Q: The target is a bacterial SnoaL-like domain-containing protein.

Target sequence: MLELVDGNDSRAVRNKDNILGFYDLVINQKKAEEYVPKFIAPGYIQHNPLIADGPVALAQFFGQINKERALARVVVHKIIALDDYVWAHVNFLNLFNDDPNDTGIAGVDIYKMDANGKAIEHWDTLQVVGDPQNSAPLIAPNIPRANANGMF

Starting minibinder sequence: QDSSAIKFIKRMYAELMEAIAAGKSREEIIRKTLNTMGFAGMLLQFSNNPDDQRKLREALAILQKTLDKFQ

Folding the sequences together gives this model.
Amino acid sequence: MLELVDGNDSRAVRNKDNILGFYDLVINQKKAEEYVPKFIAPGYIQHNPLIADGPVALAQFFGQINKERALARVVVHKIIALDDYVWAHVNFLNLFNDDPNDTGIAGVDIYKMDANGKAIEHWDTLQVVGDPQNSAPLIAPNIPRANANGMF
Amino acid sequence: QDSSAIKFIKRMYAELMEAIAAGKSREEIIRKTLNTMGFAGMLLQFSNNPDDQRKLREALAILQKTLDKFQ
């Protein structure tokens, strides 16, 4: 995992650690109902159009994944914290399937943090990782790779 | 036989129907309905299985009727 944060900026370090804690406790340890309210502010503004605003909706979203997706996990590849913002480059594995060979959904999550280190606003961009034979499986069945570098 | 995606949505729909039968608040029913529609949308967005896509669109139509009823 790549971490880009000024280690002397205690606020940025705390914000980074809180987002890493959110990923671990809510998604990897499957404790969304307990921990979403601890990391997510009551006025949380959601920009993913398929999830409603606020911590209750987010806890319901990940709570359902916790119940139904035993293999679900997130791998954090890069995290950046500066001022009130945390950016994370992640791979979401098995959120929407039970395939043990799932290659995942690459994500960039952007969080705005409040003064107490809770997330108050979120944006994301998501792209299917695909496989060596098809780099864009949602667009067409046989799109050849233009490079061999992977998505992380 | 249903795929993992379809089984997931069917369980969520069953939980929604149980909440309606139990007389949960209108606000809670709306939230559960929207949550189920959001999951169906995410599964549809990332699906490359035509049979699952068809079933997910059917589920979304049913869920829209439930949402309209409780609005």
């Amino acid at each position: 995992m790549l971490e880009l944060v000024d280690g002397n900026d205690s606020r940025a370090v705390r914000n980074k650690d809180n987002i890493l804690g959110f990923y671990d406790l809510v998604i990897n340890q499957k404790k969304a109902e307990e921990y979403v309210p601890k990391f997510i502010a009551p006025g949380y503004i959601q920009h993913n159009p398929l999830i409603a605003d606020g911590p209750v909706a987010l806890a319901q979203f990940f709570g359902q994944i916790n119940k139904e997706r035993a293999l679900a996990r997130v791998v954090v590849h890069k995290i950046i914290a500066l001022d009130d913002y945390v950016w994370a480059h992640v791979n979401f594995l098995n959120l929407f399937n039970d395939d043990p060979n799932d290659t995942g959904i690459a994500g960039v999550d952007i969080y705005k943090m409040d003064a107490n280190g809770k997330a108050i606003e979120h944006w994301d961009t998501l792209q299917v990782v695909g496989d060596p034979q098809n780099s864009a499986p949602l667009i067409a069945p046989n799109i050849p790779r233009a490079n061999a570098n992977g998505m992380f | 036989q249903d795929s993992s995606a379809i089984k997931f949505i069917k369980r969520m729909y069953a939980e929604l129907m149980e909440a309606i039968a139990a007389g949960k608040s209108r606000e809670e029913i709306i939230r559960k309905t929207l949550n189920t529609m959001g999951f169906a949308g995410m599964l549809l967005q990332f699906s490359n299985n035509p049979d699952d896509q068809r079933k997910l669109r059917e589920a979304l139509a049913i869920l829209q009727k439930t949402l309209d009823k409780f609005q």

A: Every structure and every effect on binding discussed here is a computed prediction, not a measurement.

Q: The first design is S4W+F8E+E15S+S47V. The binder's Ser4 hydrogen-bonds to target Arg69 and Asp98, and its Phe8 rests against target Gln64, Glu68 and Arg69. Its Glu15 lies near the like-charged target Glu68, and its Ser47 grazes target Leu138. What happens?

A: This design is predicted to bind far worse than the start, which remains the baseline. It has no reliable placement on the target, so the loss cannot be traced to one substitution. A glutamate at position 8 may be repelled by target Glu68.

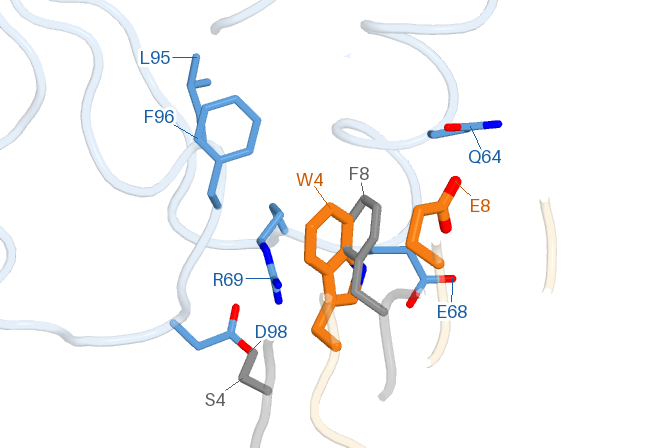
S4W and F8E near target Gln64, Glu68, Arg69 and Asp98, with old side chains gray, new ones orange and target residues blue. Throughout, dashed lines are the polar contacts of just the one model drawn; some don't hold up in repeat predictions, and the text doesn't count them.

Q: What about F8G+M42L? Phe8 is on the binder's first helix, while Met42, on its second, contacts target Leu50, Phe61 and Phe96.

A: The pair is predicted to bind worse, and its position on the target is uncertain. Glycine removes the ring and tends to loosen helices, while leucine is shorter than methionine and branched. Either could be responsible.

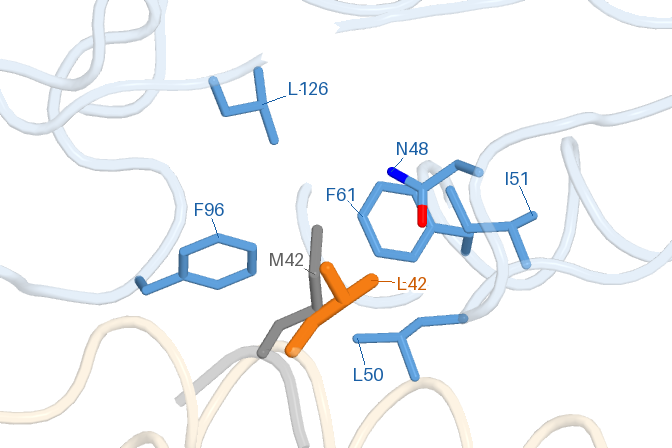
M42L among target Leu50, Ile51, Phe61 and Phe96.

Q: Binder Arg31, on the second helix, leans on target Val56. What does R31E do?

A: Predicted binding is about the same, and the baseline stays. Glu31 only brushes target Val56 and Gln60. Tolerating a reversed charge suggests that this position contributes little.

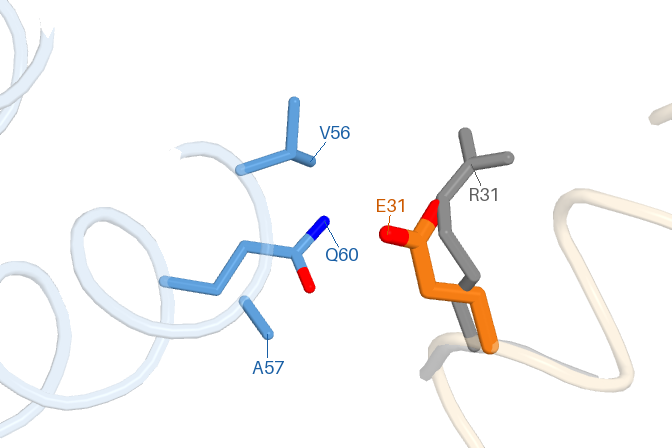
R31E beside target Val56, Ala57 and Gln60.

Q: On the binder's first helix, Arg11 lies against target Glu68 and forms a salt bridge with it. How does R11K fare?

A: It is predicted to bind better and becomes the baseline. Lys11 keeps both the packing and the salt bridge, so the contacts do not explain the gain.

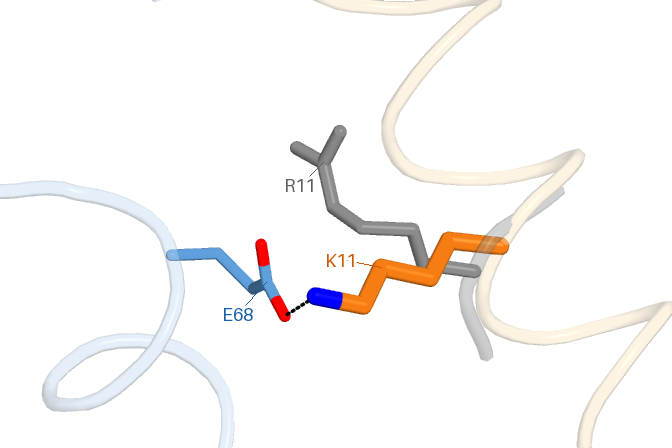
R11K next to target Glu68.

Q: And S47W, at the binder loop serine that skims target Leu138?

A: That design is predicted to bind worse. Trp47 makes only glancing contact with target Asn97 and Leu138, so the large ring apparently finds no pocket. Contacts appear elsewhere, including a hydrogen bond from binder Glu15 to target Gln64, leaving the decline without a clear cause.

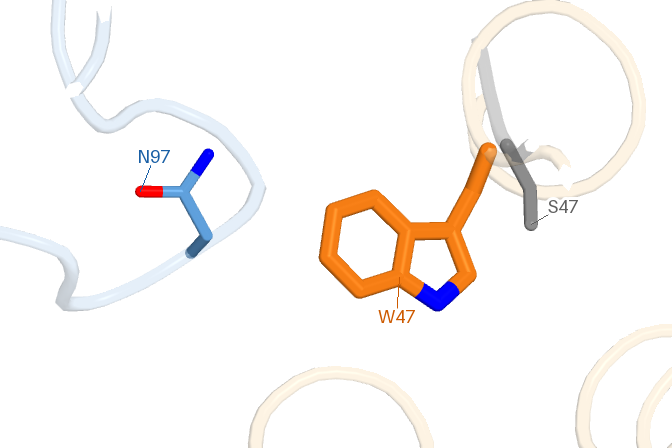
S47W near target Asn97.

Q: Next is A5I+E15V+F39Y+F46M. Binder Ala5 just reaches target Arg69, and binder Glu15 is near target Glu68. On the binder's second helix, Phe39 meets target Phe61, Gln64 and Ile65, and Phe46 meets target Phe96, Ile105, Leu126 and Val128. What is the result?

A: It is predicted to bind far worse, with no dependable bound arrangement. Adding a hydroxyl to one ring and removing the other may disturb two largely hydrophobic contacts, but the four effects cannot be separated.

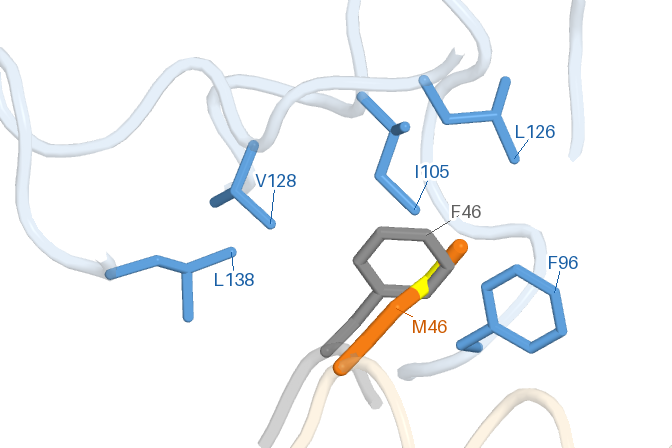
F46M among target Phe96, Ile105, Leu126 and Val128.

Q: What about S4K alone, replacing the binder serine that hydrogen-bonds to target Arg69 and Asp98?

A: With this one substitution the design is predicted to bind far worse, and it cannot be placed with confidence. A long, positive side chain probably fits poorly beside target Arg69, even with the negative Asp98 nearby.

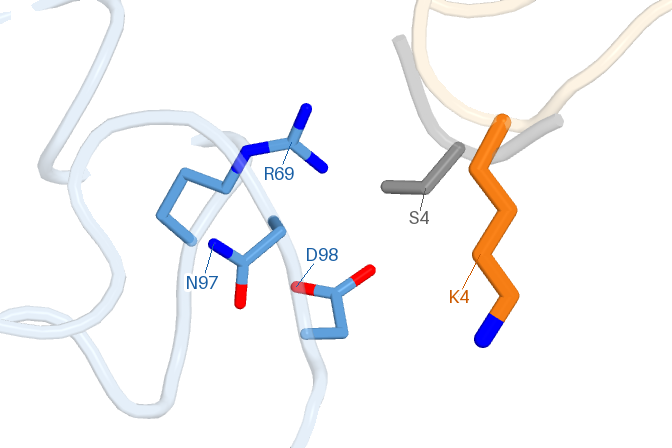
S4K beside target Arg69, Asn97 and Asp98.

Q: How does R31K+F39V+L43P+N48D compare? In this baseline, binder Arg31 grazes target Gln60, and binder Phe39 contacts target Phe61, Gln64 and Ile65. The binder's Leu43 sits on target Phe96, and its loop residue Asn48 brushes target Pro137 and Leu138.

A: Predicted binding is far worse, and no trustworthy complex emerges. Proline probably disrupts the second helix, and valine fills much less space than phenylalanine, though neither is tested alone.

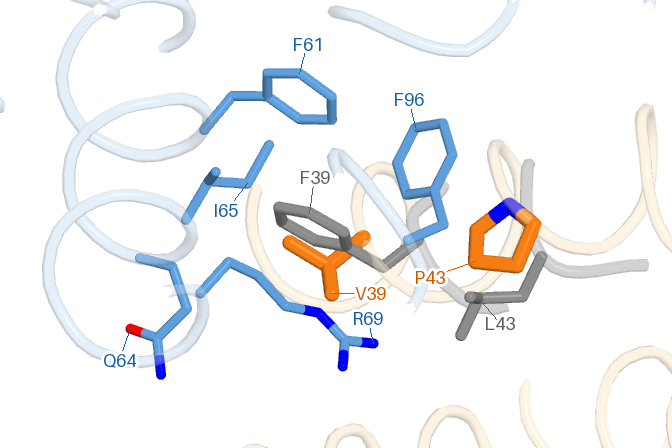
F39V and L43P facing target Phe61, Gln64, Ile65 and Phe96.

Q: Then there is A5N+M42F. Binder Ala5 lightly touches target Arg69, and binder Met42 lies among target Leu50, Ile51, Phe61 and Phe96. What happens?

A: This design is predicted to bind far better, and both substitutions join Lys11 in the baseline. Asn5 hydrogen-bonds to target Arg69 and to the backbone of target Phe96. Phe42 keeps the methionine's partners and also reaches the target's Asn48. Elsewhere, binder Phe39 gains contact with target Phe96, while binder Ser4 loses its hydrogen bonds. The ring plausibly fills the hydrophobic patch more fully while the amide provides a polar anchor, but the credit cannot be divided.

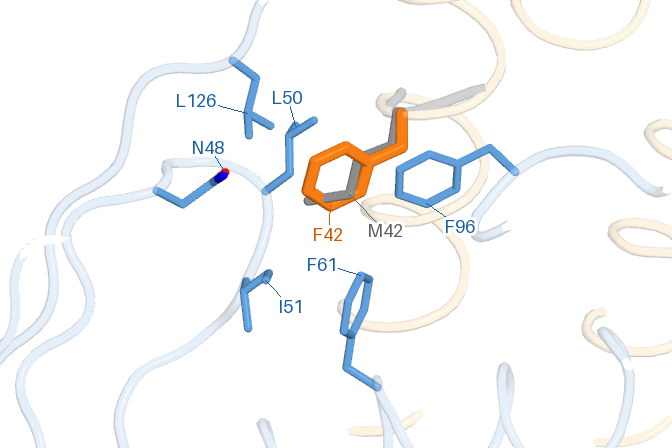
M42F among target Asn48, Leu50, Ile51, Phe61 and Phe96.

Q: Binder Phe8 still lies across target Gln64, Glu68 and Arg69. What does F8M do?

A: The methionine version is predicted to bind worse. Of those target residues, Met8 retains only Glu68. A broad, flat ring seems better able to cover the carbon stretches of these long polar side chains.

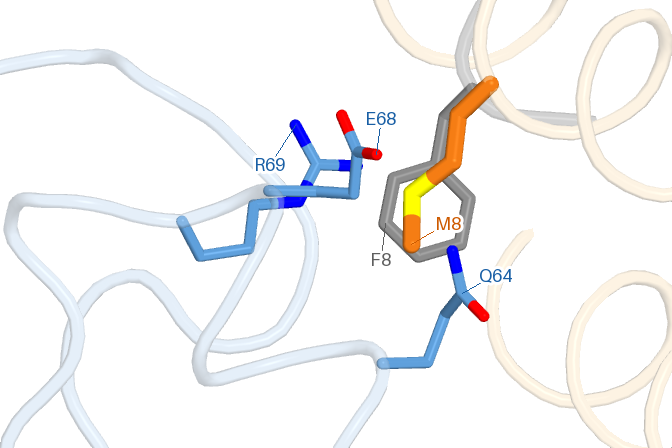
F8M against target Gln64, Glu68 and Arg69.

Q: What of G38E+F42R+L43V+N48Q? Binder Gly38 skims target Leu50, and binder Phe42 occupies the patch around target Phe61. The binder's Leu43 rests on target Phe96, and its Asn48 grazes target Pro137 and Leu138.

A: The combination is predicted to bind far worse, and where it would sit is unclear. A likely cause is that Arg42 and Glu38 bring charges to a hydrophobic surface, where shedding their surrounding water is costly.

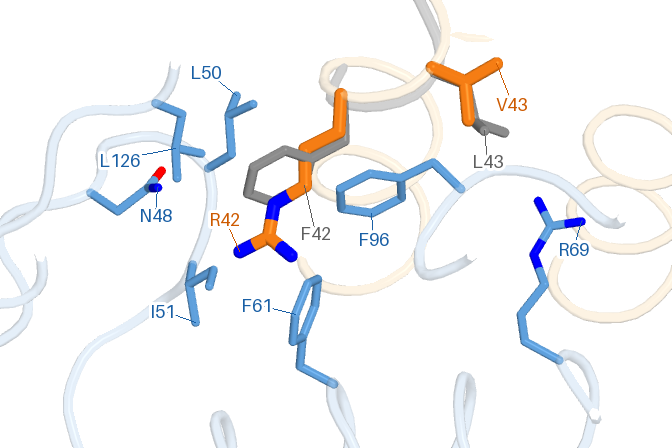
F42R and L43V, overlaid on the baseline's pose, near target Leu50, Ile51, Phe61 and Phe96.

Q: Binder Phe39 now touches target Phe61, Gln64, Ile65 and Phe96. How does F39M fare?

A: On its own, it is predicted to bind worse. Met39 keeps the hydrophobic partners but loses target Gln64. Binder Ser4 regains its hydrogen bond to target Asp98, and binder Glu15 is no longer close to target Glu68. In this setting, those changes apparently do not make up for the ring.

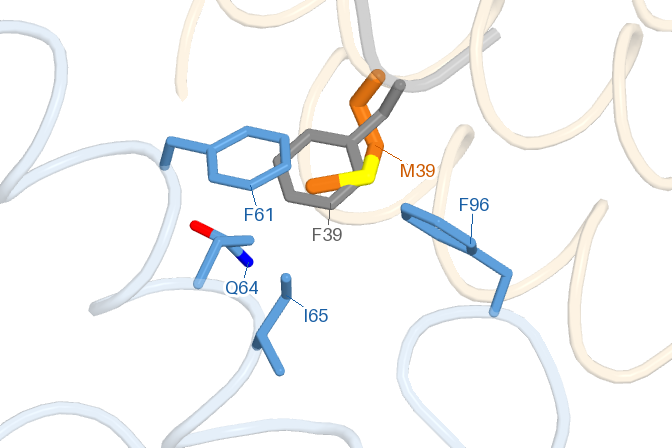
F39M facing target Phe61, Gln64, Ile65 and Phe96.

Q: Consider F8M+K11R+N35L+F42M. Binder Asn35, on the second helix, contacts target Gln60. The binder's Phe8 spans target Gln64, Glu68 and Arg69, its Lys11 pairs with that same glutamate, and its Phe42 fills the patch around target Phe61. What follows?

A: Together they are predicted to bind worse than the baseline. Leu35 reaches target Phe61 as well as Gln60. However, Met8 keeps only target Glu68, Arg11 retains the salt bridge without the packing, and Met42 loses target Asn48. F8M is unfavorable alone, so it probably contributes.

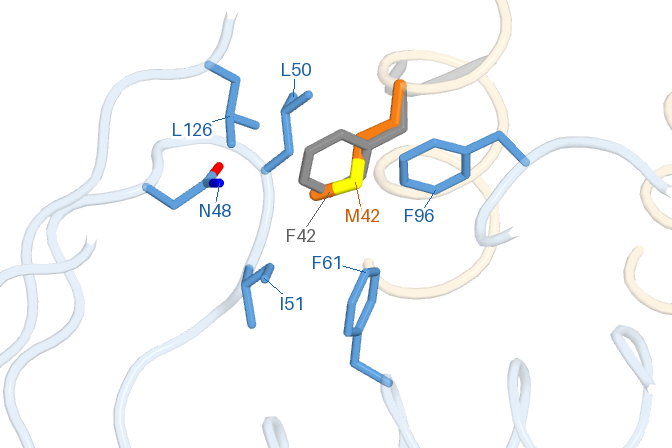
F42M among target Asn48, Leu50, Ile51, Phe61 and Phe96.

Q: And K11R+R31E+N35L+F39M? Binder Lys11, Arg31 and Asn35 contact target Glu68, Val56 and Gln60 respectively, and binder Phe39 contacts target Phe61, Gln64, Ile65 and Phe96.

A: This design is predicted to bind better, and all four substitutions enter the baseline. Arg11 keeps the packing and salt bridge with target Glu68, and Glu31 just brushes target Gln60. Leu35 lies against target Gln60 and Phe61, and Met39 against target Phe61 and Ile65. Binder Ser4 again bonds to target Asp98, and binder Glu15 is clear of target Glu68.

In single comparisons, Met39 is unfavorable, Glu31 is neutral and Arg11 trails lysine, so context appears to matter. Leu35 may complement Met39 around target Phe61, one helix turn apart, but no design isolates N35L.

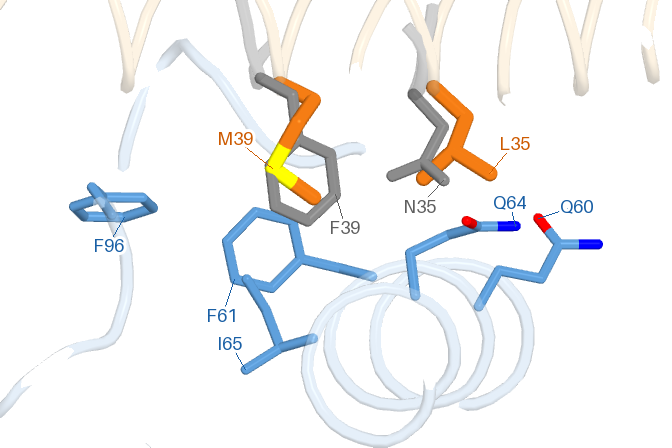
F39M and N35L beside target Gln60, Phe61, Gln64 and Ile65.

Q: Binder Phe46 nestles among target Phe96, Ile105, Leu126 and Val128. What does F46L do?

A: With leucine there, the design is predicted to bind worse. Leu46 holds target Phe96 and Ile105 but loses Leu126 and Val128, suggesting that it is too short to reach those strand residues. Binder Met39 gains contact with target Gln64 and Phe96, while binder Ser4 loses its hydrogen bond and binder Arg11 its packing.

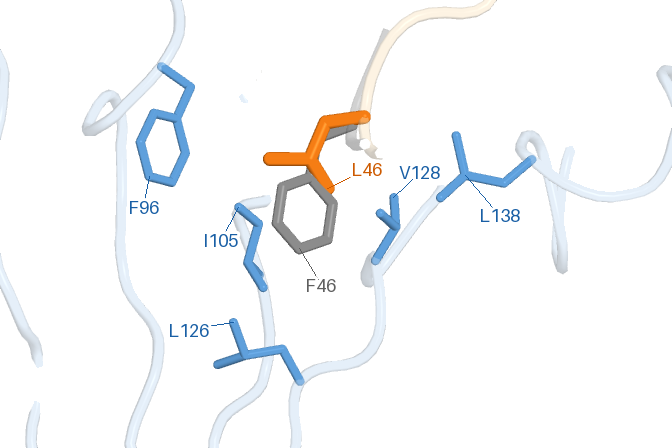
F46L among target Phe96, Ile105, Leu126 and Val128.

Q: What about N48Q, at the binder loop residue that grazes target Pro137 and Leu138?

A: It is predicted to bind about equally well, so the baseline is unchanged. Gln48 makes the same light contacts, as might be expected of a similar amide at the rim of the interface.

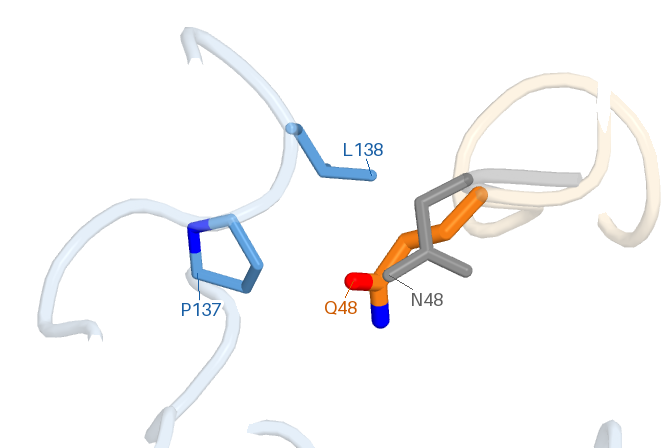
N48Q near target Pro137 and Leu138.

Q: Which design is best overall?

A: The one produced by K11R+R31E+N35L+F39M. With position 11 back to arginine, it differs from the start by A5N+R31E+N35L+F39M+M42F. It is predicted to bind far better than the start, and its interface is modelled with confidence.

Its sequence: QDSSNIKFIKRMYAELMEAIAAGKSREEIIEKTLLTMGMAGFLLQFSNNPDDQRKLREALAILQKTLDKFQ

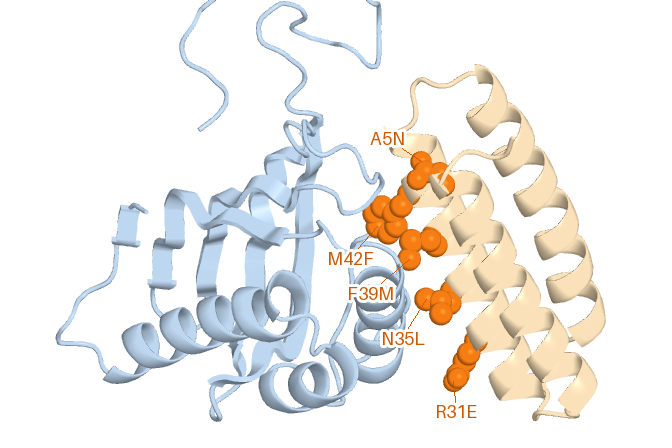
The whole final complex, with the target pale blue, the binder pale orange and side chains that differ from the start as orange spheres.

Q: So what does this target want from a binder?

A: The predictions favor a hydrophobic face on the binder's second helix. Phe42 covers the patch formed by target Leu50, Ile51, Phe61 and Phe96, Phe46 reaches target Ile105, Leu126 and Val128, and Leu43 rests on target Phe96. Position 39 suits a large nonpolar side chain: phenylalanine wins the direct comparison, though methionine serves in the best combination, alongside Leu35.

On the first helix, they favor an aromatic ring at position 8 and a positive charge at 11, facing target Glu68. They also favor compact polar residues at 4 and 5, near target Asp98 and Arg69, although the gain with Asn5 is shared with Phe42.

Binder positions 31 and 48 tolerate the single substitutions tried there. The predictions disfavor lysine at 4, tryptophan at 47 and loss of the ring at 8 or 46. Judging only from combined substitutions, they also argue against charge or proline in the hydrophobic face.